Point mutations in a nanobody against a bacterial DUF3768 domain-containing protein

Target sequence (possibly one domain of the protein): MQRIRIIRELNDQLRQYGIGGKVYITSGIQALEEWLGRAIITTVREFDQFDQSNDPYGEHDMGAVDVAGTKAMWKIDYYDPSITYASDDPADPQKTVRVLTIMLADEY

Starting nanobody (VHH): EVQLVESGGRLVRTGGSLRLSCAASGFTSSIIAMGWFRQAPGKEREVVAAILRRSGSTTHASFVKGRFTISRDNAKNTVYLQMNSLKPEDTAVYYCAAMAEDEENLVGQFEYWGQGTQVTVSS

Predicted structure:
């Protein structure tokens, strides 16, 4: 299994199921009407529109969504266990704190 | 409220196959994902496979290496785990779990759990 495929699978598990990392929702998303915030989170969970222009390395580590005219972004960052520096090996969950952030596009 | 009932765990020999099933009941319309987790003695519970209700997209843990396949029957609110090429290290209690919409937390969590079904793989 390729290293990139391992990273992609770990990222998808976090985005789709909340497993293997931390998930943060920004204050901008939390301030939206409940139905819209929930729709954005659902759209991020189900996101599958990866292509060469937006995901050139195949990691599935970020994306943009447009829900009812509201533009949002999501991204996964890889930190070392102390959450001080970037992870030394994003394919190794024991060396990585994986963090998904869902935000308004203008908060990016 | 969602209730989950697993079945199918038993003793099998190395190299054997087993199919687990999990039926969901109660307020099943709130379910957004279902999955299988396992816990071996002295170890933490770990994800084995999961499936999204809306798209049917699946994920499998790397340690199953294509040996296990999750599937679903949405009409029966049931998920299955087909387990092939079983090894002694697959011995564990297998739990069905469901993720439901949570009005208090917009990000869903696996909050409903079955009682577990024992799978034992002998050498």

The site centred on the target's helix residue Y17 and loop residue I19, extending to strand residues V23 and I25 and a helix carrying R38, I41 and R45. The nanobody initially surrounded target Y17 with residues from all its CDRs, covered I19 with framework residues and CDR3, and reached the strand with CDR3. Numbering is sequential along each chain and follows no antibody scheme. All structures and binding outcomes here were computed, and none came from an assay.

1. With S57K in CDR2, the nanobody was predicted to bind about as tightly as the starting design, which remained the baseline (the best design so far). Serine and lysine both made a backbone hydrogen bond to target Y17, so the side chain probably mattered little.

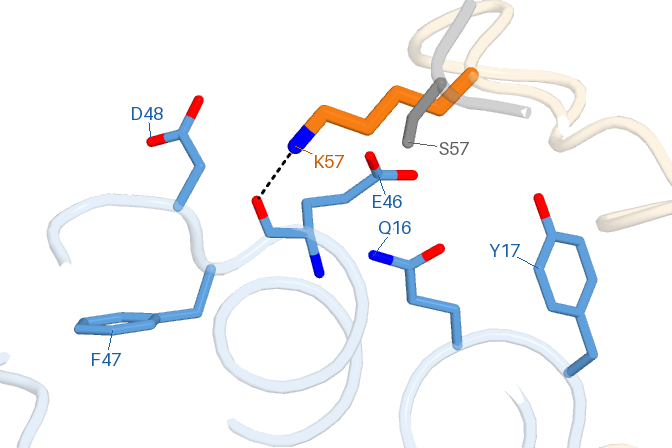
Binder mutation S57K near target Q16, Y17 and E46, with the old side chain in gray, the new one in orange and target residues in blue. Dashes in these pictures mark polar contacts in a single prediction; the description keeps to bonds found in a majority of the models.

2. M99E was tried in CDR3, and binding dropped, per the model. Methionine had rested against target Y17, whereas the glutamate variant could not be placed reliably. In this baseline, swapping a nonpolar contact for a charge may have carried a desolvation cost that nothing repaid.

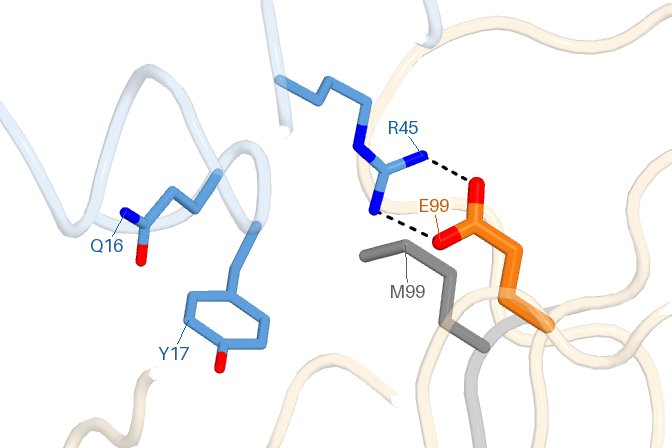
Binder mutation M99E with target Q16, Y17 and R45.

3. Once T59E was introduced in CDR2, expected binding fell far below the baseline. Threonine had hydrogen-bonded to target Q13 and packed against Q13 and Y17. The variant gave no trustworthy pose, but a longer, charged side chain plausibly suited that close contact poorly.

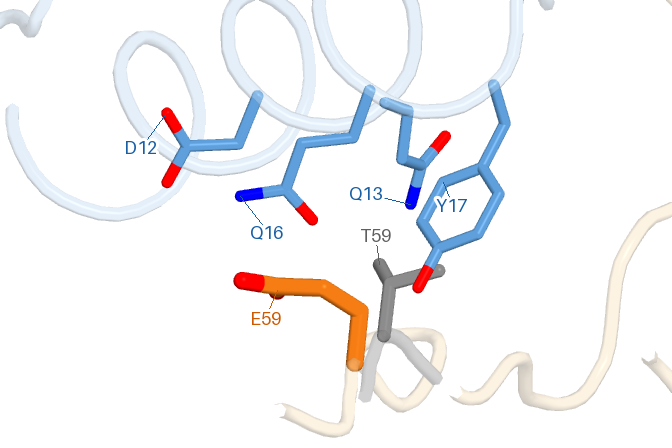
Binder mutation T59E with target D12, Q13, Q16 and Y17.

4. For A50I in CDR2, the predicted consequence was much weaker binding. Alanine had sat against target Y17 and made a backbone hydrogen bond to it. No convincing complex emerged with isoleucine, perhaps because its branched side chain crowded the space that the target's ring needed.

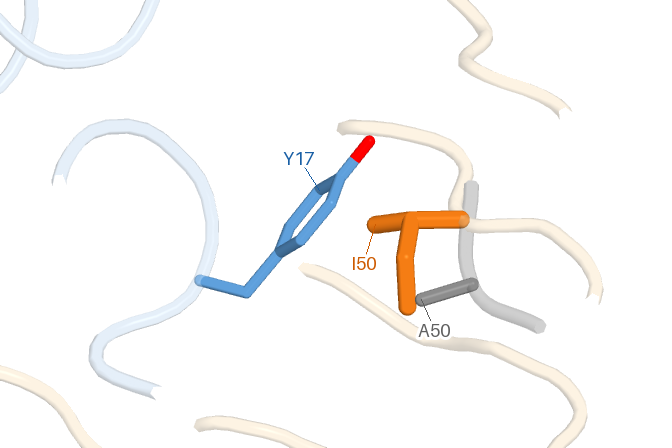
Binder mutation A50I with target Y17.

5. Per the model, S55Y in CDR2 probably lowered affinity. Serine had hydrogen-bonded to target E46, and the variant's binding geometry was uncertain. Tyrosine also has a hydroxyl, but holds it much farther from the backbone, possibly too far to preserve that bond.

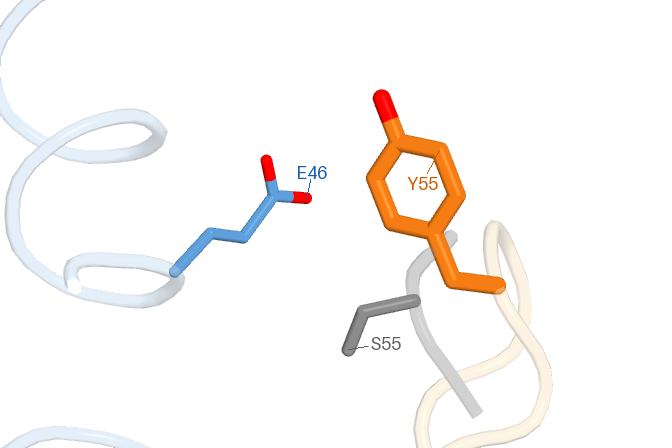
Binder mutation S55Y with target E46.

6. I32Y in CDR1 versus the baseline was roughly a tie in predicted binding. Isoleucine had only grazed target R45, while tyrosine packed against it. That gain may have been offset, since binder L52 lost its packing on R45, and binder A33 and A50 lost, respectively, packing and a backbone hydrogen bond to target Y17. The starting design stayed the baseline.

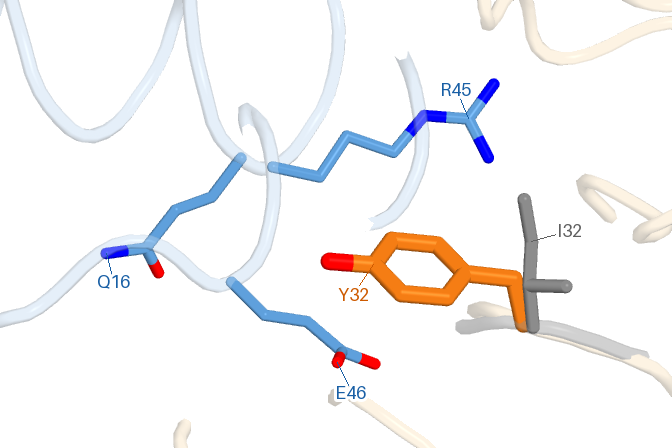
Binder mutation I32Y with target Q16, R45 and E46.

7. With G108P in CDR3, the modelled nanobody appeared to bind far more tightly, and this variant became the baseline. Glycine had scarcely reached target R45. Proline packed against it, and binder N105 gained a backbone hydrogen bond to target R38. Proline also restricts a backbone that glycine leaves flexible, so it may have helped hold the loop in a binding shape.

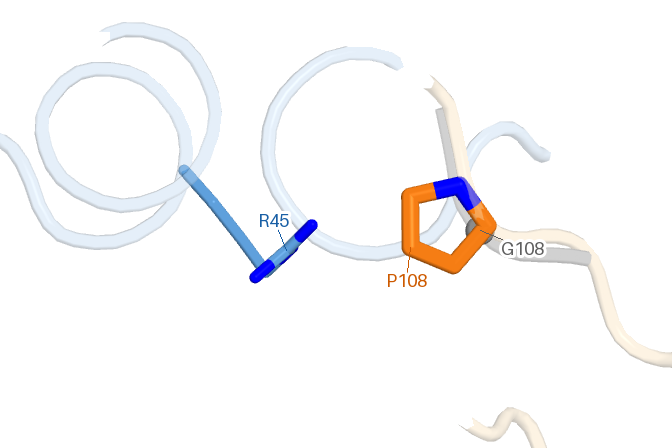
Binder mutation G108P with target R45.

8. V107W was tried in CDR3, and computed binding held about steady, so valine stayed. Valine had touched target V23 and I25, whereas tryptophan spread across R15, G18, V23, I41, L100 and I102, and binder L106 gained packing too. However, the N105 and P108 contacts from the previous variant disappeared, which may have cancelled the benefit of the larger ring.

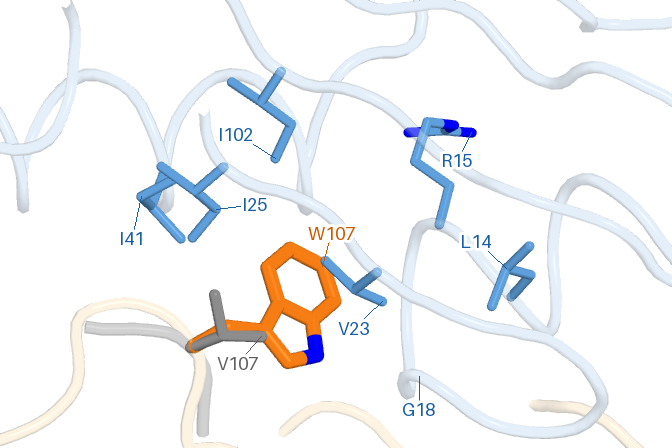
Binder mutation V107W with target R15, G18, V23, I25, I41 and I102.

9. Once T59Y was introduced in CDR2, binding was expected to decrease relative to the baseline. Like threonine, tyrosine hydrogen-bonded to target Q13 and lay against Y17, and it also packed on Q13. These contacts did not explain the loss, although the result alongside T59E suggested a preference for a compact residue.

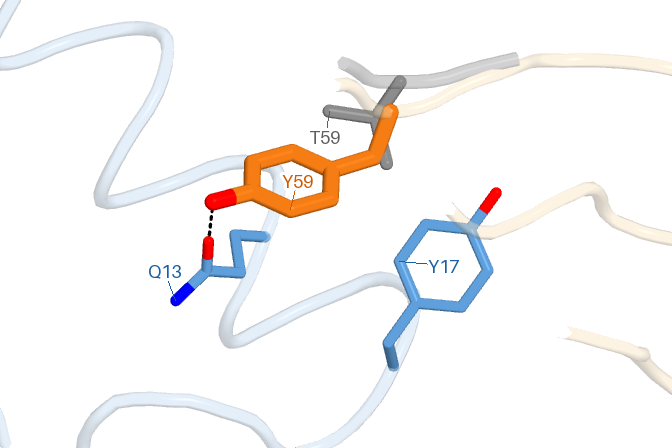
Binder mutation T59Y with target Q13 and Y17.

10. For V107Y in CDR3, the predicted consequence was improved binding, and the mutation joined G108P in the baseline. Where valine had met target V23 and I25, tyrosine packed against Y17, G18, V23 and I41 and hydrogen-bonded to the target backbone from L14 to G18. Binder L106 gained contact with target G37, while backbone bonds to target R38 and the packing of binder P108 on R45 were lost. Since tryptophan had only tied, the hydroxyl's reach to the backbone was the likely advantage.

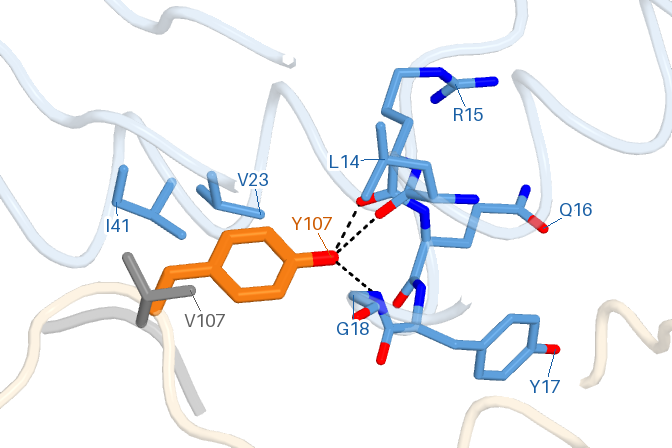
Binder mutation V107Y with target L14 through G18, V23 and I41.

11. Per the model, M99E in CDR3 probably boosted affinity on this baseline, and it was carried forward. Methionine's packing on target Y17 gave way to a salt bridge with target R45. Binder Y107 gained packing on R45, and binder T58 and Q109 gained hydrogen bonds to target Y17 and G18, respectively, while binder I32, A33 and A50 lost contacts. The same mutation had hurt in variant 2, so G108P, V107Y or both may have arranged CDR3 to let the charge find a partner.

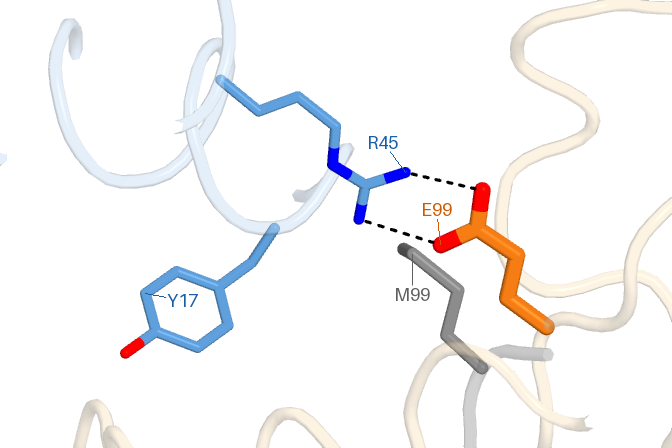
Binder mutation M99E with target Y17 and R45.

12. Y107D in CDR3 versus the baseline gave a large predicted binding advantage to the baseline. Tyrosine had bonded to the backbone of target L14, R15 and G18 and packed against G18, V23, I41 and R45. Aspartate merely brushed V23 and I25, and the nanobody shifted on the target. A short, charged side chain probably could neither fill this largely nonpolar pocket nor reach the backbone beyond it.

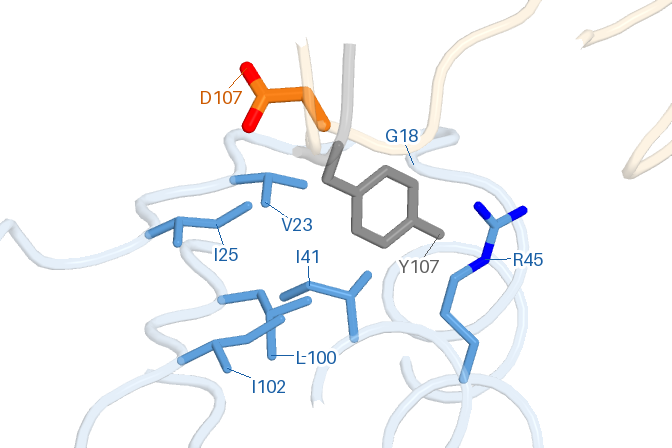
Binder mutation Y107D with target G18, V23, I25, I41 and R45.

13. With S57D in CDR2, the nanobody appeared to bind about as tightly in the model, and serine was retained. The backbone hydrogen bond to target Y17 persisted, as it had with lysine. Tolerance of either charge suggested that this position contributed mainly through its main chain.

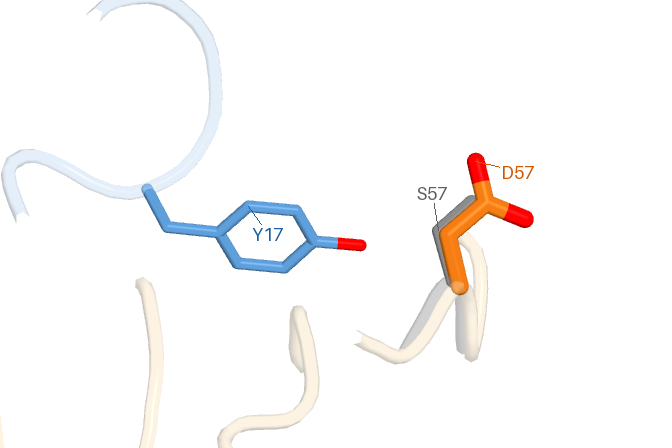
Binder mutation S57D with target Y17.

14. I32N was tried in CDR1, and predicted binding dropped sharply. Both residues made only glancing contact with target R45, so the direct contacts offered no explanation. Elsewhere, binder T58 and Q109 lost hydrogen bonds, while binder A50 and Y107 gained contacts with target Y17. Since tyrosine had been tolerated earlier, a bulky, largely nonpolar residue here may have supported the nanobody's own loops.

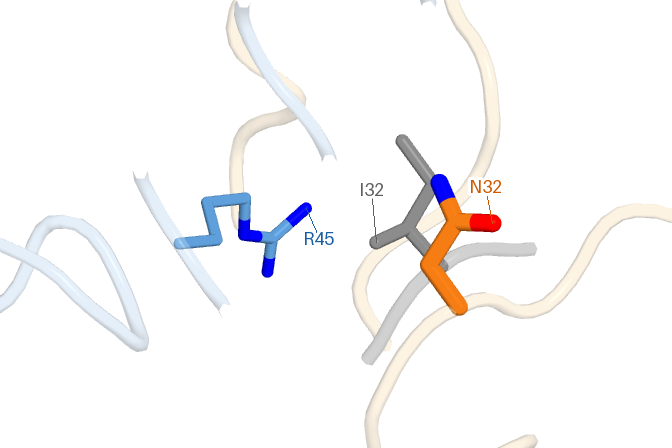
Binder mutation I32N with target R45.

15. Once Y107A was introduced in CDR3, binding was expected to fall far below the baseline. Alanine kept only the packing on target V23, giving up tyrosine's backbone bonds and wider contacts. The nanobody moved, regaining contacts from A33 and A50 to target Y17 but losing the hydrogen bonds of its T58 and Q109. Because alanine is neutral, the loss with aspartate was probably not due to charge alone.

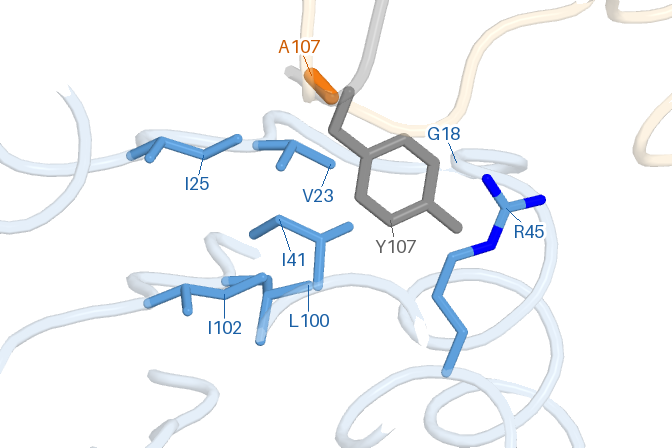
Binder mutation Y107A with target G18, V23, I25, I41 and R45.

16. For Q109M in CDR3, the computed consequence was much weaker binding. Glutamine had hydrogen-bonded to the backbone of target G18 and G21 and touched V23. Methionine, similar in size, packed against G18 and V23 but lacked the amide, which pointed to those hydrogen bonds as the important contribution.

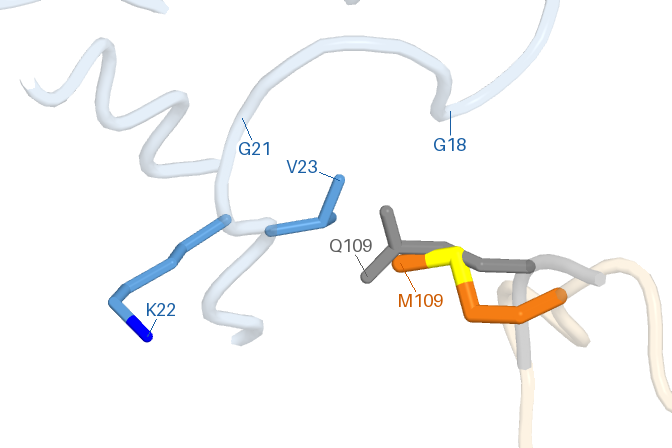
Binder mutation Q109M with target G18, G21, K22 and V23.

The best design overall was variant 11, carrying M99E, V107Y and G108P. It was predicted to bind far better than the starting nanobody, and its interface was modelled with confidence.

Final nanobody: EVQLVESGGRLVRTGGSLRLSCAASGFTSSIIAMGWFRQAPGKEREVVAAILRRSGSTTHASFVKGRFTISRDNAKNTVYLQMNSLKPEDTAVYYCAAEAEDEENLYPQFEYWGQGTQVTVSS

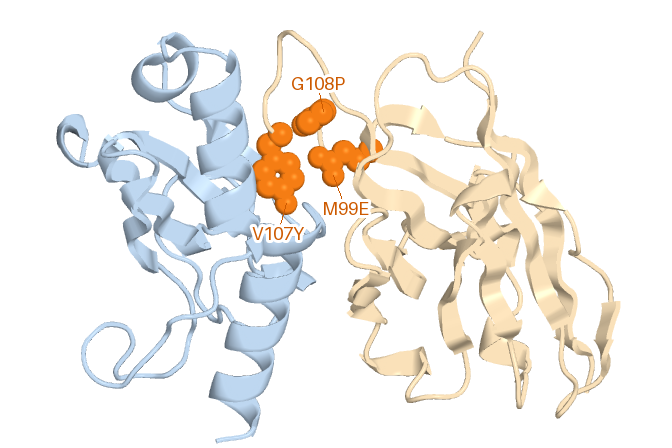
The whole final complex, with the target in pale blue, the binder in pale orange and the side chains changed by M99E, V107Y and G108P as orange spheres.

Against this target, the predictions favored a CDR3 that combined packing with hydrogen bonds to the target backbone. That meant tyrosine at binder position 107, lying against target V23 and I41 with its hydroxyl toward the backbone, proline at 108, and the glutamine amide at 109. Glutamate at binder position 99, paired with target R45, was favored only after Y107 and P108 were in place. Around this core, binder F37, V47 and F110 covered target I19, and binder L52 and L106 supplied further nonpolar packing, though none of these was varied.

In CDR2, the predictions favored keeping the small residues A50, S55 and T59, while position 57 accepted either charge. In CDR1, they favored a bulky, largely nonpolar residue at 32. The changes to avoid in the binder were larger side chains at 50, 55 and 59, a small polar residue at 32, a short residue at 107, and loss of the amide at 109.